Designing a nanobody against 3-dehydroquinate dehydratase

The nanobody covers a patch of loops, a short stretch of strand and one face of a helix on 3-dehydroquinate dehydratase from Dermabacter. This surface offers nonpolar side chains, charged groups and exposed backbone.

Target sequence: MTTGVMIGEVSLGEGHRTAIIAPVLGSSVSELSDQAVQAREAPVDILEVRLDHLLGEADVPFAQAEAAIMDALRAVRASAPSHPLLATIRTASEGGTWSVTDDVYAELLSAIAKSGLAEALDVEIARHPAAISSVLEATEASGIPVVLSRHYFEATPPREAMLAMLEYMTTLAPPQRAIAKLAVMPQCPEDVLALLSASLDAKKRLERPLITIAMGHLGRVSRLAGEVFGSDASFATVGPQSAPGQLSASTLAIVLDR

Starting nanobody: QVQLVQSGGGLVQAGGSLRLSCAASVRTFSLFDLGWYRQAPGKQRELVADILPGGGPIYADSGKGRFTISRDNAKNTVYLQMNRLKPEDTAVYYCHADNGLNGGEDAWGQGTQVTVSS

Here is the predicted structure of the unmutated complex.
Amino acid sequence: MTTGVMIGEVSLGEGHRTAIIAPVLGSSVSELSDQAVQAREAPVDILEVRLDHLLGEADVPFAQAEAAIMDALRAVRASAPSHPLLATIRTASEGGTWSVTDDVYAELLSAIAKSGLAEALDVEIARHPAAISSVLEATEASGIPVVLSRHYFEATPPREAMLAMLEYMTTLAPPQRAIAKLAVMPQCPEDVLALLSASLDAKKRLERPLITIAMGHLGRVSRLAGEVFGSDASFATVGPQSAPGQLSASTLAIVLDR
Amino acid sequence: QVQLVQSGGGLVQAGGSLRLSCAASVRTFSLFDLGWYRQAPGKQRELVADILPGGGPIYADSGKGRFTISRDNAKNTVYLQMNRLKPEDTAVYYCHADNGLNGGEDAWGQGTQVTVSS
Repeated sequence: MTTGVMIGEVSLGEGHRTAIIAPVLGSSVSELSDQAVQAREAPVDILEVRLDHLLGEADVPFAQAEAAIMDALRAVRASAPSHPLLATIRTASEGGTWSVTDDVYAELLSAIAKSGLAEALDVEIARHPAAISSVLEATEASGIPVVLSRHYFEATPPREAMLAMLEYMTTLAPPQRAIAKLAVMPQCPEDVLALLSASLDAKKRLERPLITIAMGHLGRVSRLAGEVFGSDASFATVGPQSAPGQLSASTLAIVLDR
Repeated sequence: QVQLVQSGGGLVQAGGSLRLSCAASVRTFSLFDLGWYRQAPGKQRELVADILPGGGPIYADSGKGRFTISRDNAKNTVYLQMNRLKPEDTAVYYCHADNGLNGGEDAWGQGTQVTVSS
């Protein structure tokens, strides 16, 4: 049973229960710390530190951006020392708040990987392959896994395209070091069924940890039924939502019999 | 509104090569997922390949090994290079564009016939 991925001491994958990830968000270190304290007391396994809101929309010199990110990660660690951290810079092209070039994105993520301040890193796979490879080399050298992610905030790709996407994600990194994450916005119930069907097929075919999400009110079933349809983690709120349709951590914990 | 205009295709002997092109009429081309689908007579349309905004290529089983998808953002064009063609590759090929950030509209090219003779 070593085919799963470890984020800190939390195992994801076949034979492990669905992990609950709580995003912590804020435009200041103080706001992130406050949310980390709330999340520490909630029934959650992993904290996702959303770093993009901290950086704002204005261009910031690299050294200032890097320092702010590291300060935020240290503060969240201090506030929730028992929870592993997933560091995420969600960019504007993927539904976040920060516009950034591929080179700067890769350089910041590589710095986070080398810092020892996070147990996993989110990597947006829509970026140039050279930038992705650079980050993956840094995460391999640092011994932390990645969440390879793609987000469609306005639509749902066809079922076969979602399956091909998930398969592509799992080929980007060595075994046991990558989780494939796909989030889509359903426009109709058939889109939700397509996401769930692709997730189930991917789970059977790929034998790797997946995070598959149909967003919005329509897609809420996908956040609850991962144990049936092959999603190995679900995001739940302890404060503001980080994506449309997220449920509270307490609600999700009840559904998952925790 | 995104318009996709396809070119290329035609009749080729087995073992031959073709390159399909699809030009888009949009300023935000670099933000789109682009892809190629095909539909043989009496069959459902199937994915051949997709390409991510940053250039990462994704292949369905039908496209692996012999086909190469690429994009040129400066020319607003996506390509499908098809090598070692077989009669079973005979189909109408459609390019597809999807921009999940700008309202979720997808668009399809007009279709181009590829016929591979034995």

Every structure and outcome here reflects a computed view of the interface, not a laboratory measurement. Residues are numbered sequentially along each chain, and belong to the binder unless marked as the target's.

At the start, D33 in CDR1 forms a salt bridge with target R150 and a hydrogen bond to target Y152. In CDR2, L52 and I58 cover nonpolar surface that includes target M165 and Y168, while CDR3 meets target S93 and E154. Each candidate is compared with the parent sequence, the best design so far.

1. The swap pair G54->S/G100->Q is predicted to underperform the parent sequence by a wide margin. Both glycines make backbone-to-backbone hydrogen bonds, G54 with target A126 and G100 with target E154, and the candidate cannot be placed reliably on the target. Glycine allows close approaches and unusual backbone angles, which either new side chain might hinder.

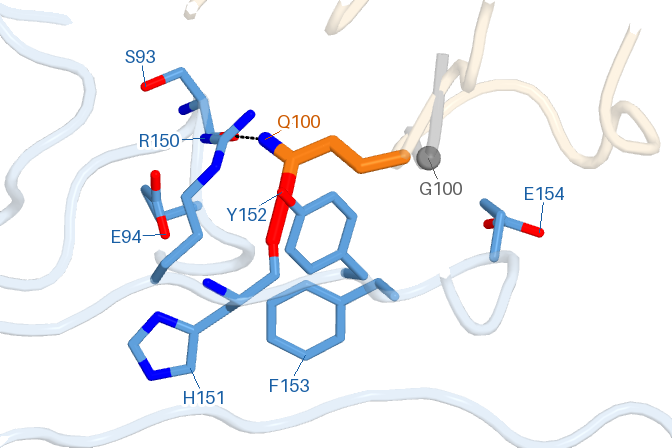
G100->Q near target Y152, F153 and E154, with the old residue gray, the new one orange and target residues blue. Throughout, dashed lines are the polar contacts of just the one model drawn; some don't hold up in repeat predictions, and the text doesn't count them.

2. G100->P stabilizes the modelled complex with the target. Proline keeps the backbone hydrogen bond with target E154, adds one with target F153 and rests against target Y152. Its ring probably holds the loop in a shape suited to this stretch of backbone while supplying a nonpolar contact. This candidate becomes the parent sequence.

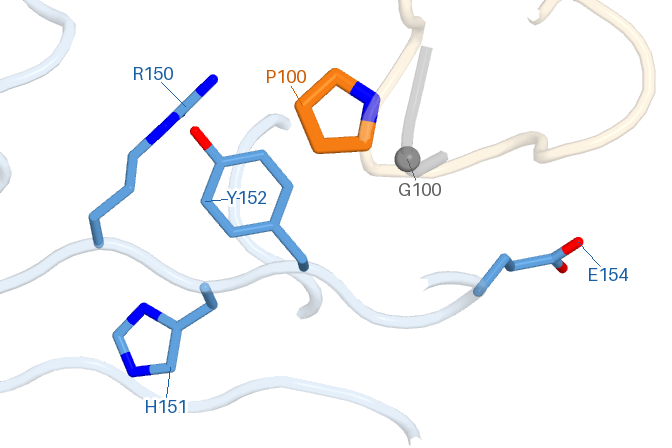
G100->P beside target R150, H151, Y152 and E154.

3. According to the structural model, L52->M/P57->I greatly decreases binding. Methionine retains leucine's contacts with target I125, A126, M165 and Y168, but not the one that L52 makes with target R150 in this parent. Position 57 only grazes target Y168 before and after, and P53 loses its contact with target A126. CDR2 may sit less snugly, though either swap could be responsible.

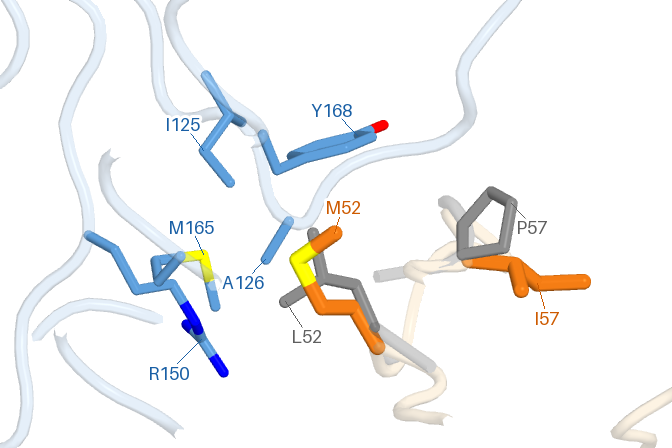
L52->M/P57->I with target I125, A126, R150, M165 and Y168.

4. The P53->V/P57->F candidate is expected to bind the target far worse. In the parent, P53 lies against target A126 and P57 brushes target Y168; without them, no dependable binding arrangement emerges. Removing both prolines may loosen CDR2, or the larger replacements may fit poorly.

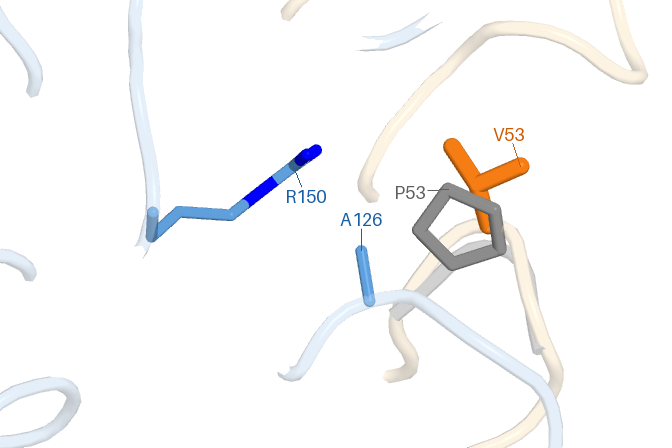
P53->V near target A126 and R150.

5. The predicted outcome of G103->R is no real change in binding. Glycine scarcely reaches target E154, whereas arginine lies along it and donates a hydrogen bond to target Q187. These contacts may only just repay the cost of ordering a long, flexible side chain. The parent sequence stands.

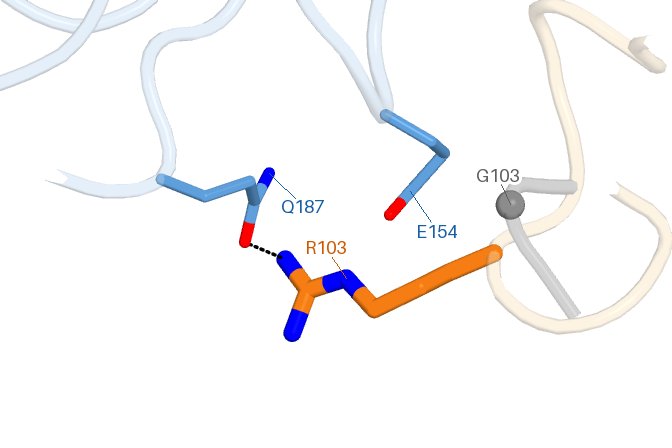
G103->R beside target E154 and Q187.

6. G54->E/G55->P falls far behind the parent sequence in the prediction. G54 supplies the backbone hydrogen bond with target A126, and G55 lightly touches target P129. The candidate's position on the target is uncertain. A charged side chain followed by a rigid proline plausibly distorts a turn that needs to approach the target closely.

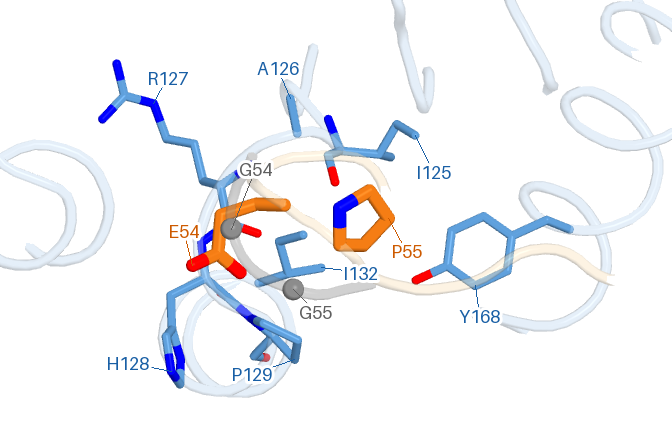
G54->E/G55->P laid onto the earlier design's pose, near target A126, R127, H128 and P129.

7. G55->A/L101->R strongly destabilizes the computed complex. The parent has G55 at the edge of target P129 and L101 against target S93 and F153, but the candidate has no trustworthy placement. Alanine may strain the turn, or arginine may suit leucine's niche poorly; the pair does not separate these possibilities.

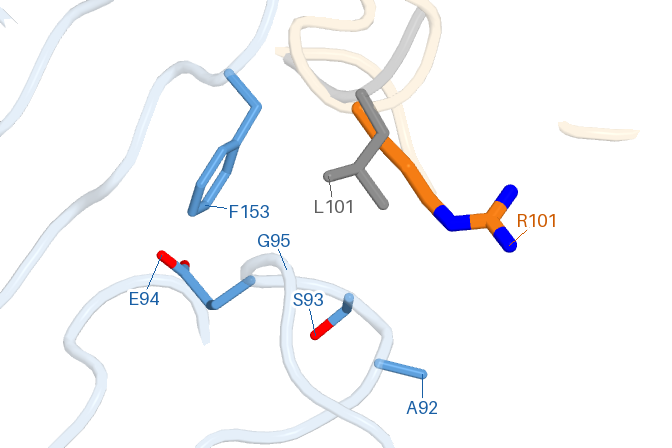
L101->R laid onto the earlier design's pose, near target S93, E94 and F153.

8. In the model, L52->F/P100->G sharply decreases binding. The swaps put a broad ring where leucine fits among target I125, A126 and M165, and remove the proline that meets target Y152. No convincing complex results. Reversing the gain of candidate 2 probably contributes, so phenylalanine's own cost is unknown.

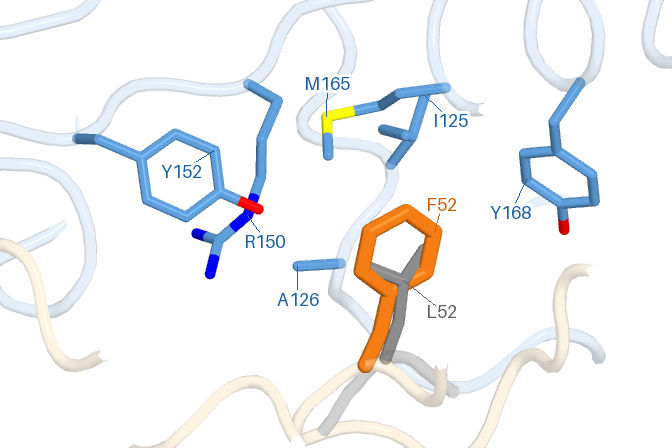
L52->F among target I125, A126, R150, M165 and Y168.

9. With I58->Y, the nanobody is predicted to bind far worse. Isoleucine sits on the helix face formed by target A164, M165 and Y168, and tyrosine leaves the binding geometry unresolved. Because this swap stands alone, it suggests that the site suits a compact aliphatic group better than a long ring with a polar tip.

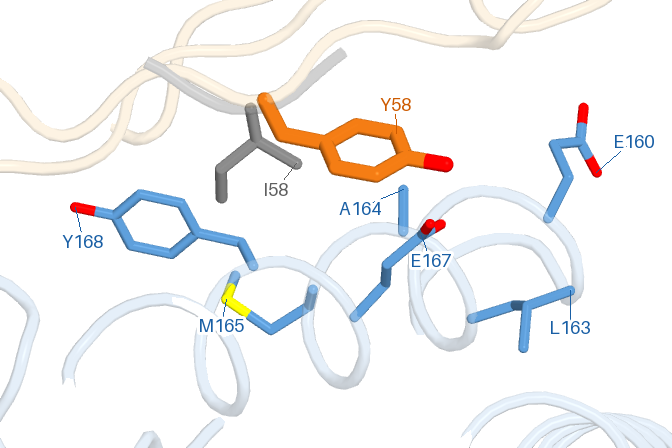
I58->Y laid onto the earlier design's pose, beside target A164, M165 and Y168.

10. The computed outcome of P53->F is a large loss of binding. Proline contacts target A126, while the phenylalanine candidate cannot be positioned with confidence. As with valine in candidate 4, added bulk or lost backbone restraint could be the cause.

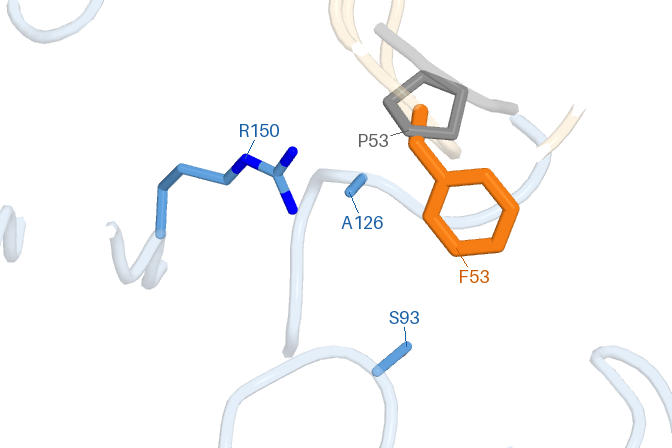
P53->F laid onto the earlier design's pose, near target S93, A126 and R150.

11. P57->W is predicted to underperform the parent sequence severely. Tryptophan, like proline, only skims target Y168. Elsewhere, D98 gains contact with target Y152 and L52 loses contact with target R150. These small shifts do not explain so large a loss.

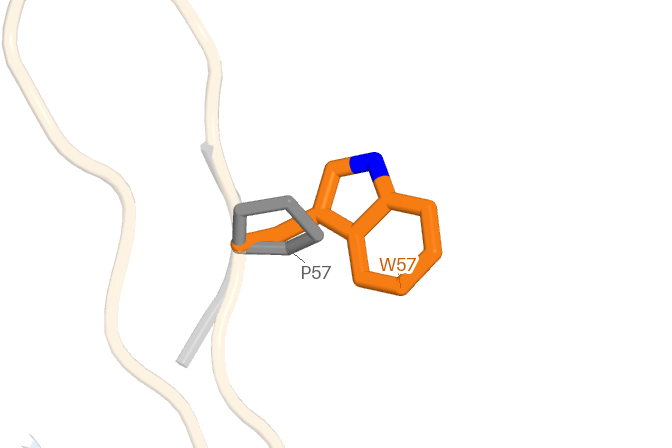
P57->W, with no target residue close enough to be drawn.

12. L52->Y/P53->H greatly destabilizes the modelled complex. Both original residues press against target A126, and L52 also reaches target I125, R150, M165 and Y168. The candidate finds no well-defined seat, perhaps because two larger, more polar rings crowd this mostly nonpolar patch.

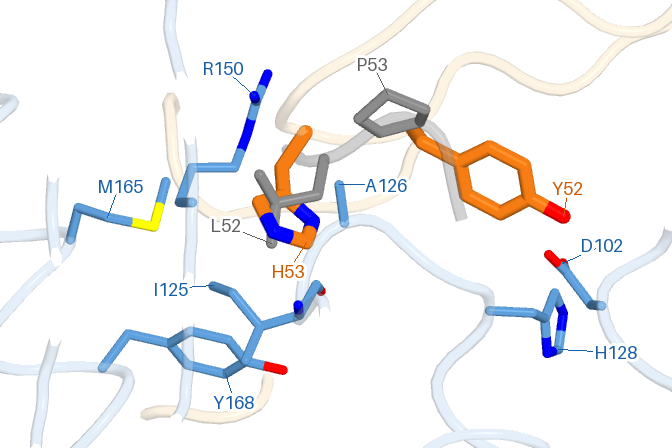
L52->Y/P53->H with target I125, A126, R150, M165 and Y168.

13. According to the model, D33->F/Y59->W decreases binding steeply. Phenylalanine cannot reproduce aspartate's salt bridge with target R150 or its hydrogen bond to target Y152, while Y59 has only marginal contact with target A164 to lose. The candidate's own contacts cannot be assigned reliably. Loss of the charge pair is a reasonable explanation, but tryptophan may also matter.

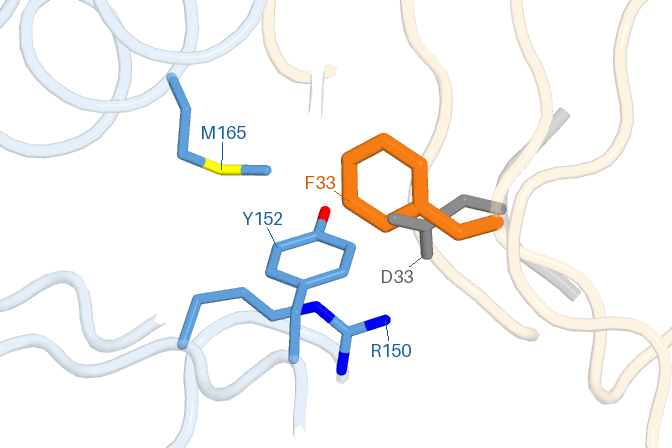
D33->F laid onto the earlier design's pose, near target R150, Y152 and M165.

14. The L52->I candidate is expected to bind the target much worse. Leucine's fit against target I125, A126, R150, M165 and Y168 gives way to an uncertain placement. Isoleucine is the same size and equally nonpolar, but branches nearer the backbone. Shape therefore seems to matter here, consistent with the candidates carrying methionine, phenylalanine or tyrosine at this position.

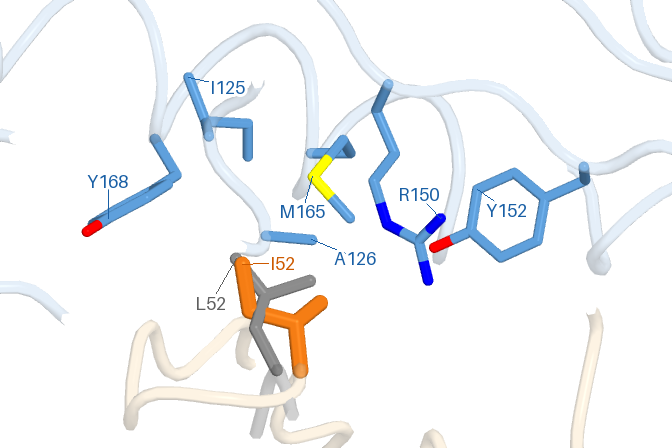
L52->I among target I125, A126, R150, M165 and Y168.

15. The predicted outcome of P57->A/D98->I is a gain in binding. Aspartate hardly meets target Y152, whereas isoleucine nestles against target Y152, A155 and P157. Alanine, like proline, stays at the fringe of target Y168. H96 gains contact with target P158 and L101 with target E94, while L52 loses target R150. Nonpolar packing at position 98 is a plausible source of the gain, although neither swap is tested alone. Both enter the parent sequence.

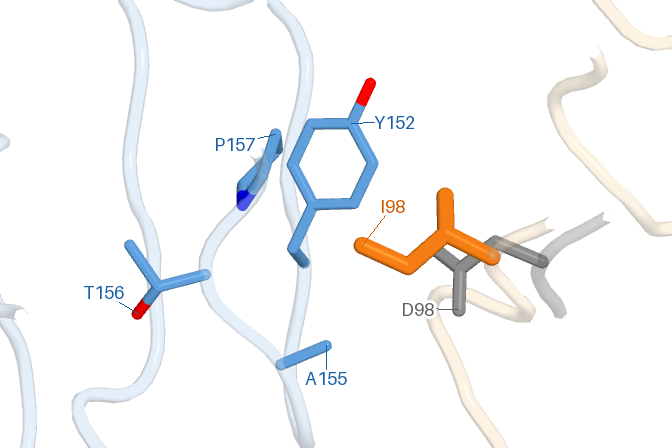
D98->I beside target Y152, A155, T156 and P157.

16. L31->V/G103->R outperforms the parent sequence in the prediction. In this parent, the backbone of G103 makes a hydrogen bond to target E154; arginine instead forms a salt bridge with that glutamate and leans on target Q187. Position 31 has no persistent target contact either way. I98 loses contact with target Y152, and L101 with target E94. The salt bridge may help, but G103->R is neutral in candidate 5, so the gain could depend on V31 or on the swaps adopted since. Both new swaps are carried forward.

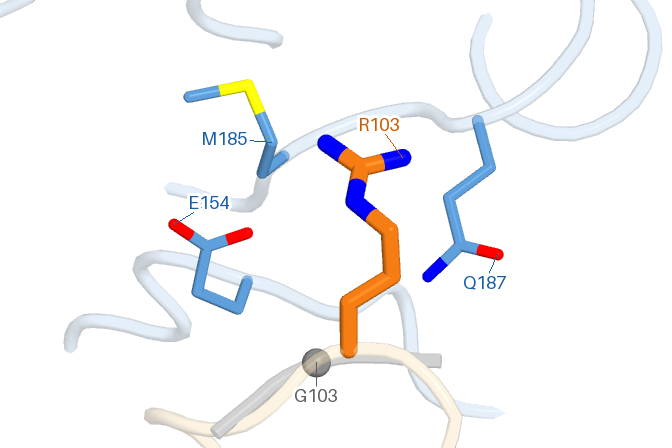
G103->R with target E154, M185 and Q187.

17. H96->K/R103->F destabilizes the computed complex. Histidine rests on target P158, which lysine barely reaches. Phenylalanine touches target E154 and Q187 but cannot form the salt bridge, and I98 trades target A155 for target Y152. Losing the histidine contact, the charge pair or both may explain the decline, and the parent sequence is kept.

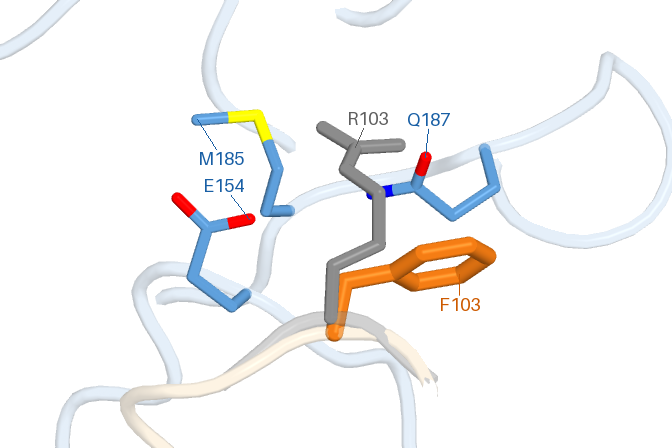
R103->F beside target E154, M185 and Q187.

The best design is candidate 16, which carries L31->V/P57->A/D98->I/G100->P/G103->R. It has a confidently modelled interface and is predicted to bind far better than the starting nanobody.

Final sequence: QVQLVQSGGGLVQAGGSLRLSCAASVRTFSVFDLGWYRQAPGKQRELVADILPGGGAIYADSGKGRFTISRDNAKNTVYLQMNRLKPEDTAVYYCHAINPLNRGEDAWGQGTQVTVSS

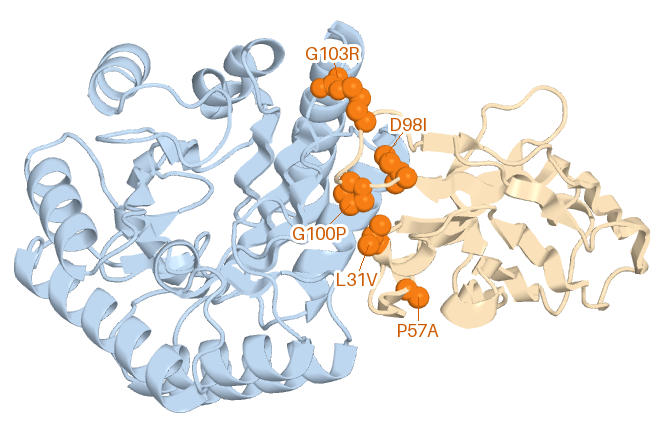
The whole final complex, with the target pale blue, the binder pale orange and side chains that differ from the start as orange spheres.

The predictions favor a CDR2 that keeps its shape: leucine at 52 against target I125, A126 and M165, proline at 53, glycine at 54 bonding to the backbone of target A126, and isoleucine at 58 on the target helix. In CDR1, the favored design keeps an acidic D33 facing target R150 and Y152. The framework adds L47 against target E160, and Y37 and W108 against target P158.

In CDR3, the predictions favor proline at 100, the only gain traced to a single swap. With less certainty about each one's share, they also favor histidine at 96 on target P158, a nonpolar isoleucine at 98 against target A155 and P157, leucine at 101 by target S93, and a positive arginine at 103 opposite target E154.

The clearest things to avoid are isoleucine at 52 and large aromatic replacements at 53, 57 or 58. Replacing D33, G54 or G55 also looks unfavorable in the models, though that evidence comes only from paired swaps.